# Fitting a minibinder to the loops of a DUF1460 protein

A site built mostly from loops and polar side chains poses a chemical problem: a binder must displace water from groups that are already well solvated. On this DUF1460 domain-containing protein from Prolixibacteraceae, serines, histidines, charged residues and exposed backbone surround scattered hydrophobic side chains.

The target sequence is: MKSTLFFLVLIFTITSCTSKTKTVTETSVKAVYLQKDKEILEQILQLYSNEKNTATSDLIIKVGTFFKEMPYIAHTLETEPEQLIVNLREFDCTTFAENVLAVSRTIKCGTPSFEQFAKELQSIRYRNGIINGYPSRIHYFSDWIYESNKRNLIKDVSEEIANIPYTLKVNFMSTHPESYAQLKDTTLIPLIAAQEQEISKRKMYFIPEEKIVEFENLLKDGDIAGITTSIKGLDISHVVILQRVGERIHILHASQTANKVILSEETLEEYLKSSKSATGIMVARPL

The starting minibinder, 64 residues long, is: MSERVKRFRKQKKEMRKVIERLMEEEGLDVDDKRNQEVIAIITHALSPEVLDEKTILEIIKQVK

Here is the predicted structure of the unmutated complex.
């Protein structure tokens, strides 16, 4: 009786998967990871095992807070061939946001597992969730917010908050290929340039830094924001998670200056004003 | 600490020295918090393995 019902428990894994296919073998994902990464994931999934009905935005704050004090390191994804790299031991601003969203979505899937986490991370990091070389990794936040909005991973709330057009011209990678190790393969440069041209045609919106206080009450815990930049050809310089502390918005982020994941002492407004290059934010609201 | 973290920190130190030199040549106070933020942006955006001084200087001039 128990053994037969134990096989019926396997049915739970089928019914609790995401809105995509429910079979493990249909979209199997090969991830590169250390045993420690699996241990960290299993620890956080156990900690939040009763949270599958919690809003994704609330989970993002819980998961992001779990990673506070983790070391900052950039350029952890730069392998050849392009592979799904799981690293829950250390973060930069981009991998912090990606992993927090992926973990949060895995918790909400009724059958959390390392395999499900790898699927969520691949779906978030790669265009259409498909790994096809370096160009398939989404390199620009403005591209990520557009693609993720179309796939219902997040809602781009920038227009509904501020309705202020963002002049989007993206060409930095294709005009500075010597700054990117993988673009030593010059056959990839036209592929990146084509992506940049498509991004630059899109009508996008942002919240200018001078209007942050005006619109701050429309920002929510767990919002993922890209800090827009005046650096020509780039869209953003930094990625943060928004968190209200008292009446003001602060940022939860992997900070290179702090060398770790922190919740900022300063407000978002103060953070933007202290930057020479920041011009505002684009805002993705997790669904 | 992994070998990758050790290598990154060594490469970051080398890149930081290059960025600081170029900032000083542009008349910037490297101890200013706002210039420290620019160092962080450059280090995140550009590969420390390739030390592209031309692009580093371009960014410094745009935001100075």
């Amino acid at each position: 009786m128990k053994s037969t019902l134990f096989f019926l428990v396997l049915i739970f894994t089928i019914t609790s998967c995401t809105s995509k296919t429910k079979t493990v073998t249909e979209t199997s994902v090969k991830a590169v990871y250390l045993q420690k990464d699996k241990e960290i994931l299993e620890q956080i999934l156990q900690l939040y095992s009763n949270e599958k009905n919690t809003a994704t935005s609330d989970l993002i704050i819980k998961v992001g807070t779990f990673f506070k004090e983790m070391p900052y390191i950039a350029h952890t994804l730069e392998t050849e061939p392009e592979q799904l790299i799981v690293n829950l031991r250390e973060f930069d601003c981009t991998t912090f946001a990606e992993n927090v969203l992926a973990v949060s979505r895995t918790i909400k899937c009724g059958t959390p597992s390392f395999e499900q986490f790898a699927k969520e991370l691949q779906s978030i990091r790669y265009r259409n969730g498909i790994i096809n070389g370096y160009p398939s990794r989404i390199h620009y936040f403005s591209d990520w917010i557009y693609e993720s909005n179309k796939r219902n991973l997040i809602k781009d709330v920038s227009e509904e908050i501020a309705n202020i057009p963002y002049t989007l011209k993206v060409n930095f990678m294709s005009t500075h290929p010597e700054s990117y190790a993988q673009l030593k393969d010059t056959t990839l440069i036209p592929l990146i340039a084509a992506q940049e041209q498509e991004i630059s045609k899109r009508k996008m919106y942002f919240i200018p830094e001078e209007k942050i206080v005006e619109f701050e009450n429309l920002l929510k815990d767990g919002d993922i924001a890209g800090i827009t930049t005046s650096i020509k050809g780039l869209d953003i310089s930094h990625v943060v998670i928004l968190q209200r502390v008292g009446e003001r918005i602060h940022i939860l982020h992997a900070s290179q200056t702090a060398n770790k994941v922190i919740l900022s002492e300063e407000t978002l407004e103060e953070y933007l004003k202290s930057s020479k290059s920041a011009t505002g934010i684009m805002v993705a609201r997790p669904l | 600490m992994s070998e990758r973290v050790k290598r990154f920190r060594k490469q970051k130190k080398e890149m930081r020295k290059v960025i600081e030199r170029l900032m000083e040549e542009e008349g910037l106070d490297v101890d200013d918090k706002r210039n420290q933020e620019v160092i962080a942006i450059i280090t995140h955006a550009l590969s420390p393995e390739v030390l592209d001084e031309k692009t580093i200087l371009e960014i410094i001039k745009q935001v100075k």

All structures and effects on binding described here are computed, and none has been tested by experiment. Each round alters the best design so far, called the template, and is compared with it. Changes are always in the binder, and every residue numbered above 64 belongs to the target.

## Helices 2 and 3 against the lysine-bearing loops

Round 1 makes the change R34Y in helix 2. The binder's Arg34 hydrogen-bonds to the backbone of target Ser274 and lies against both that serine and Lys276. The variant ranks far worse. Tyrosine keeps these neighbors but loses the hydrogen bond, while binder His44 loses its backbone bond to His75 and its contact with Asp92. A rigid ring is probably a poor substitute for a long, flexible donor here.

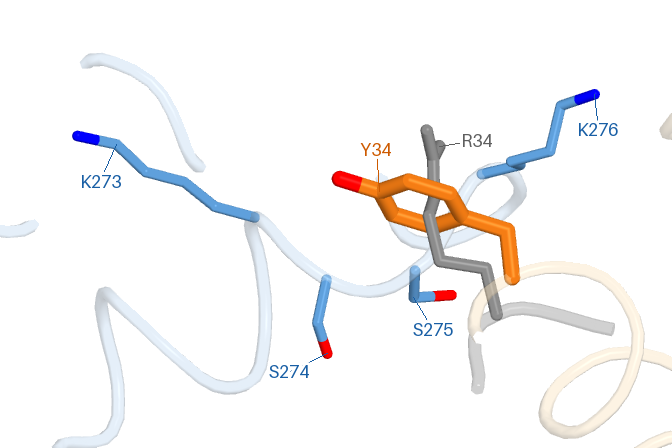
R34Y is shown beside target Ser274, Ser275 and Lys276, with the old side chain in gray, the new one in orange and target residues in blue. In every panel, a dashed line is a polar contact in that particular model; some don't hold up in repeat predictions, and the text doesn't count them.

Round 2 tests E37Y, one turn along the helix, where Glu37 touches and hydrogen-bonds to target Ser275. The calculation strongly disfavors it. Tyrosine still meets Ser275, but without the bond. Although helix 1 gains contacts, binder Val38 leaves Lys276, and the backbones of Thr43 and Leu46 lose their bonds to target His75. This suggests that the bulky ring shifts how the whole binder sits.

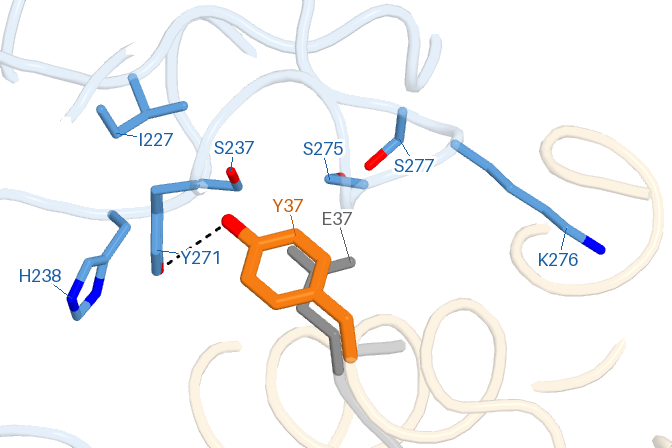
E37Y is shown with target Tyr271, Ser275, Lys276 and Ser277.

Round 3 brings Q62K to helix 3. Gln62 rests against target Lys232 and hydrogen-bonds to its backbone. The modelled interface deteriorates sharply. The variant cannot be placed reliably on the target, so its contacts are unknown; repulsion between the lysines is only a possible explanation.

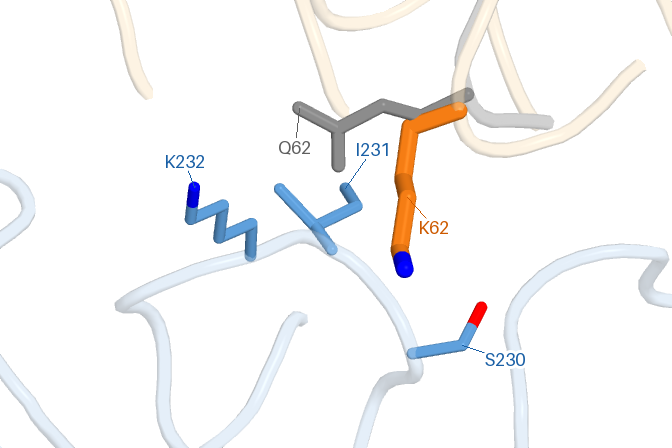
Q62K is shown next to target Ser230, Ile231 and Lys232.

## Around target His75 and Ser179

Round 4, still on the starting design, is R4L in helix 1. Arg4 donates a hydrogen bond to the backbone of target His75. The ranking is essentially unchanged. Leucine finds no lasting partner on the target, so the arginine's bond appears dispensable, perhaps because water replaces it easily.

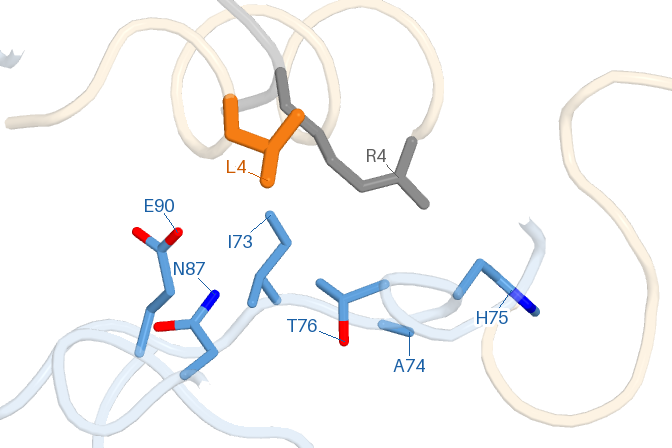
R4L is shown near target Ile73, Ala74, His75 and Thr76.

In round 5 the change is T43L, at a helix 2 residue that bonds to target His75 through its own backbone. This variant underperforms in silico. The bond survives, so the contacts do not explain the decline.

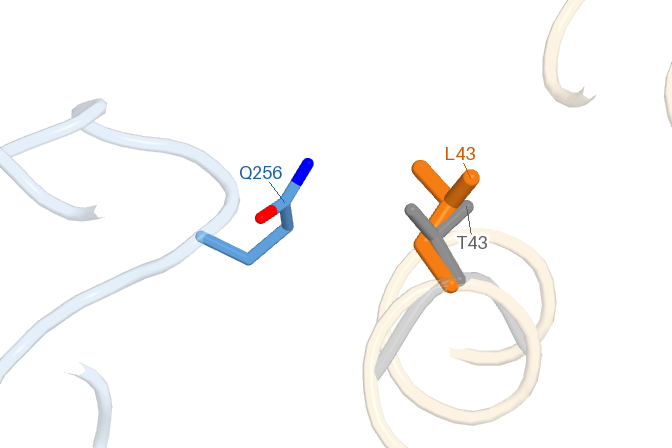
T43L is shown with target Gln256.

Round 6 places D52S in the loop before helix 3. Asp52 hydrogen-bonds to target Ser179 but also sits against Glu178, another negative charge. The calculation has no clear preference, and the template stays. Serine only grazes these residues, and contacts elsewhere are both gained and lost. Relief from repulsion may roughly offset the missing hydrogen bond.

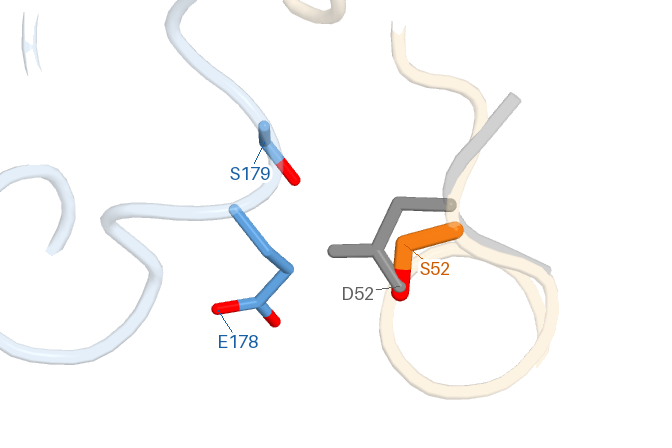
D52S is shown beside target Glu178 and Ser179.

Round 7 combines K12E+H44F. Lys12, in helix 1, just brushes target Gln256 and Asn259. His44, in helix 2, lies against target Asp92 and Cys93, hydrogen-bonds to Tyr72, and bonds through its backbone to His75. The pair is favored by the calculation and becomes the template.

Phe44 gives up the Tyr72 bond, retains the other contacts and also reaches Thr94, while Glu12 skims target residues Ile73 to His75. Elsewhere, binder Thr55 gains a bond to Ser179 and Phe8 loses touch with Ala74. A larger, nonpolar ring may fill the space better, or the charge reversal may help seat helix 1. Neither change is tested alone, so neither can take the credit.

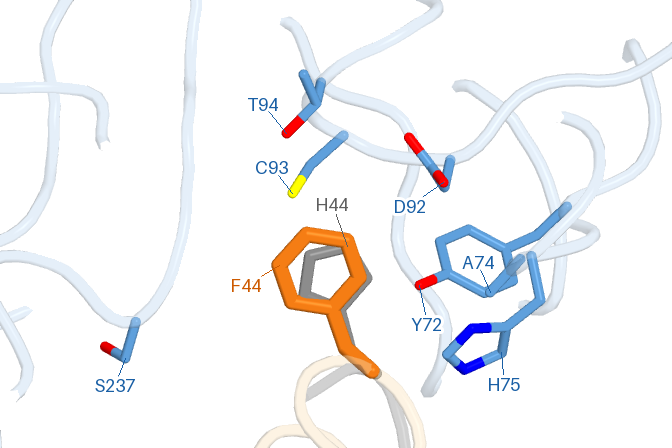
H44F is shown among target Tyr72, His75, Asp92, Cys93 and Thr94.

## The flanks of target Lys276

Round 8 introduces V63W near the end of helix 3, where Val63 nestles against target Ile231 and Ser277. It ranks worse than the new template. Tryptophan contacts Lys276 and Ser277, and its backbone bonds to Lys276, but it no longer touches Ile231. Binder Ile59 also loses Ile231 and Val38 loses Lys276, although Ile41 and Glu37 pick up contacts with those residues. The large indole seems to disturb the local fit more than the new bonds can repay.

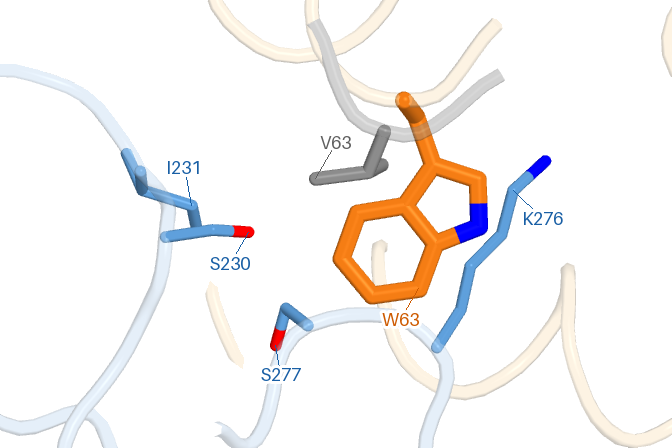
V63W is shown with target Ile231, Lys276 and Ser277.

Round 9 revisits helix 2 with R34L. In this template's model, Arg34 leans on target Ser274 and Lys276 without a steady hydrogen bond. The modelled interface deteriorates. Leucine keeps the same neighbors, but binder Val38 loses Lys276, despite added contacts farther away. Since tyrosine and leucine both maintain the local contact and both fall behind, arginine's charge, reach or capacity to donate hydrogen bonds probably matters.

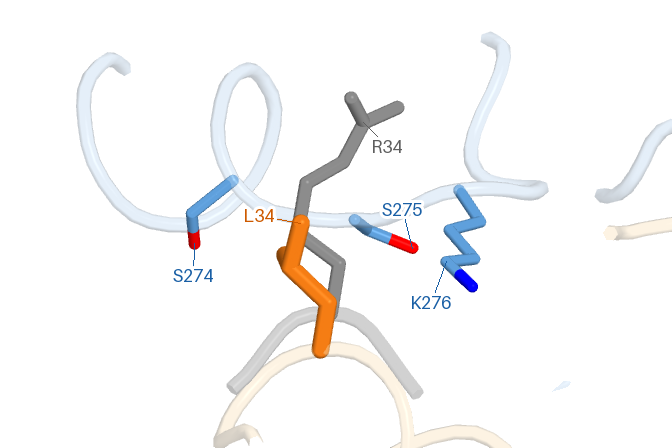
R34L is shown against target Ser274, Ser275 and Lys276.

## The face of helix 1

Round 10 tests V5S, where Val5 has no persistent contact with the target. The variant outperforms the template in silico and replaces it. Ser5 hydrogen-bonds to target Glu90, and binder Phe8 now reaches Thr76. A small hydroxyl group can donate to a carboxylate as valine cannot, which plausibly gives this end of the helix an anchor.

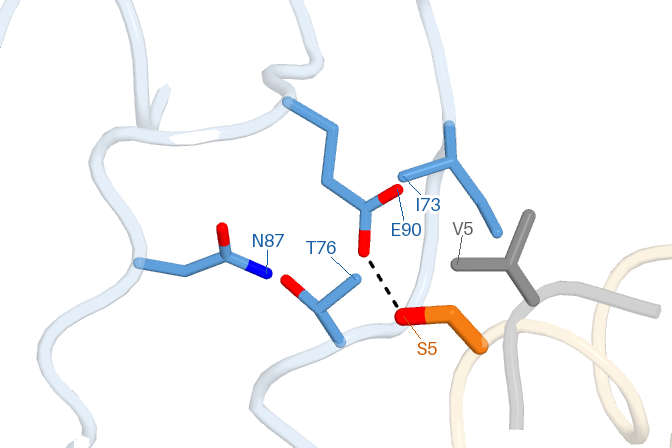
V5S is shown near target Ile73, Thr76, Asn87 and Glu90.

Round 11 makes the change F8L one turn away, where Phe8 lies over target His75 and Thr76. The modelled interface improves, and Leu8 is carried forward. Leucine preserves those contacts and adds Ile73. Its smaller, branched side chain may follow the contour of the loop better than a flat ring does.

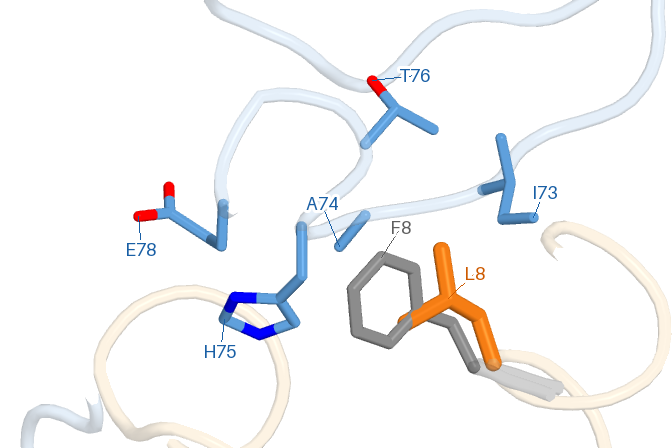
F8L is shown beside target Ile73, His75 and Thr76.

In round 12, R16K replaces an arginine that hydrogen-bonds to target Gln256. The two designs rank about equally, so Arg16 stays. Lysine keeps the charge but makes no sustained target contact, suggesting that this bond contributes little.

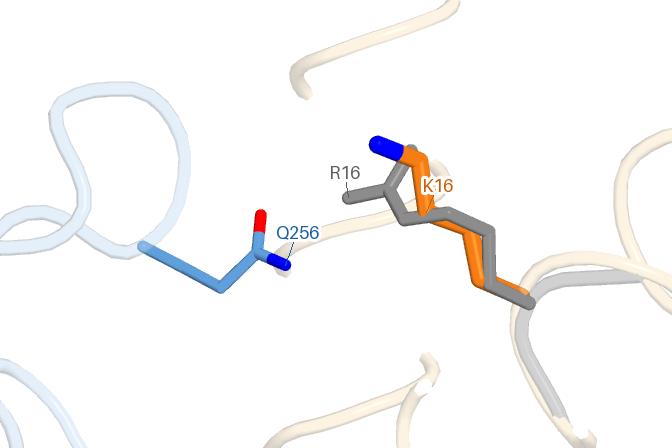
R16K is shown with target Gln256.

## The patches at target Ile231 and Ile73

Round 13 tries I59F in helix 3, where Ile59 spans target Phe172 and Ile231. The calculation is largely indifferent, and the template is retained. Phenylalanine keeps these partners and extends to Leu234. Binder Gln62 gains contact with Ile231, but Val63 loses it and Leu46 leaves Ser179. The extra bulk apparently redistributes the packing with no net benefit.

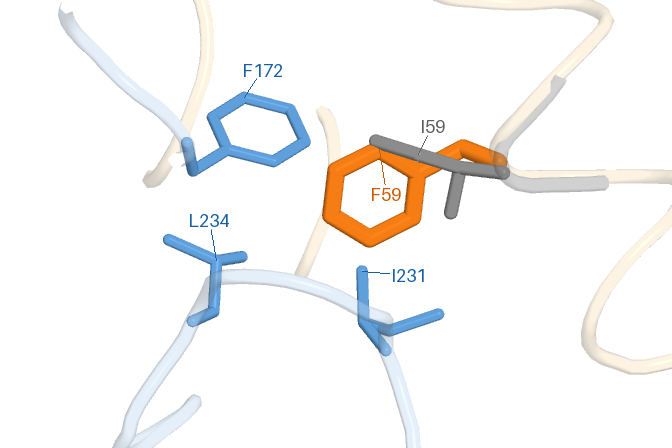
I59F is shown among target Phe172, Ile231 and Leu234.

Round 14 makes the change R9Y in helix 1. Arg9 forms a salt bridge with target Glu90, bonds to the backbone of Tyr72 and touches Ile73. The ranking hardly moves, and Arg9 remains. Tyrosine has no stable target contact, and binder Val63 loses Ser277. The contacts do not explain why these losses are tolerated, a reminder that a modelled salt bridge need not be essential.

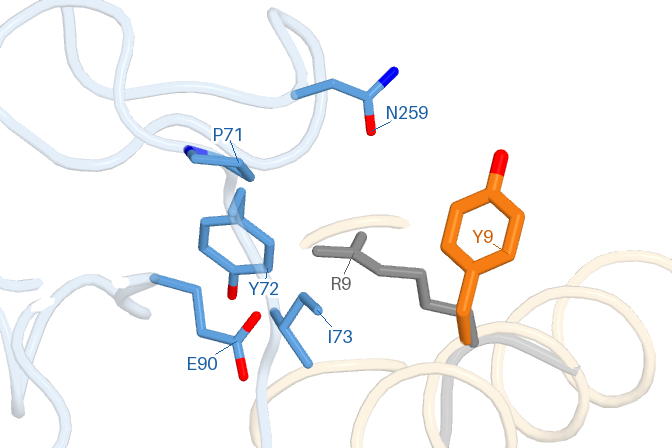
R9Y is shown near target Tyr72, Ile73 and Glu90.

Round 15 tests V63L, with Val63 again resting on target Ile231 and Ser277. The variant performs on a par with the template in silico and is not adopted. Leucine holds these contacts and adds Lys276; binder Glu37 gains a bond to the Lys276 backbone, while Glu58 no longer lies against His176. Unlike tryptophan, a moderately sized aliphatic group keeps hold of Ile231, which may be why it is tolerated.

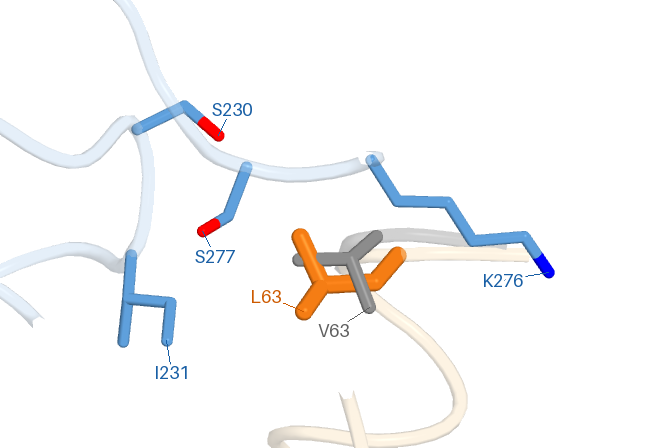
V63L is shown with target Ile231, Lys276 and Ser277.

## The interface as a whole

The best design is the template from round 11, carrying V5S+F8L+K12E+H44F. It ranks far better than the starting design, and its interface is predicted with confidence.

Its sequence is: MSERSKRLRKQEKEMRKVIERLMEEEGLDVDDKRNQEVIAIITFALSPEVLDEKTILEIIKQVK

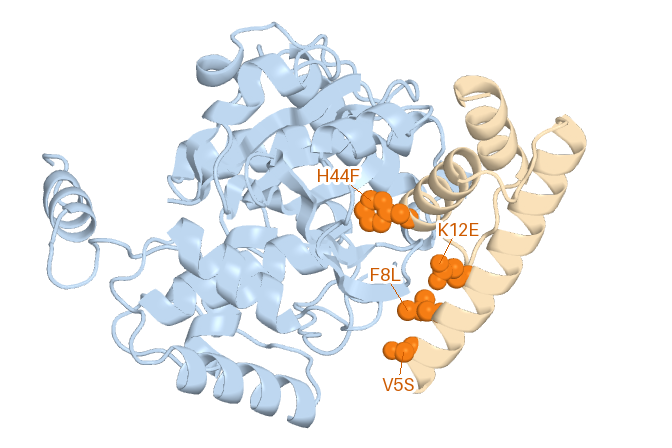
The whole complex is shown with the target in pale blue, the binder in pale orange and the side chains from V5S+F8L+K12E+H44F as orange spheres.

The predictions favor a binder that meets the target's lysine-bearing loops with flexible polar side chains: Arg34 at the Ser274 backbone, Glu37 at Ser275 and neutral Gln62 at the Lys232 backbone. Every replacement tried at these positions ranks worse. In the middle of the interface, the backbones of binder Thr43 and Leu46 bond to His75, and threonine is preferred to leucine at position 43. Phe44, against target Asp92, Cys93 and Thr94, is favored in combination with Glu12, which bonds to Gln256 in the final model.

On helix 1, the predictions favor a small hydrogen-bond donor at position 5, facing target Glu90, and leucine at position 8, against Ile73, His75 and Thr76. Near target Ile231 they accept isoleucine or phenylalanine at position 59 and valine or leucine at 63. Binder positions 4, 9, 16 and 52 each tolerate the replacement tested, despite losing hydrogen bonds. The choices to avoid, by these predictions, are tyrosine or leucine at 34, tyrosine at 37, leucine at 43, lysine at 62 and the bulk of tryptophan at 63.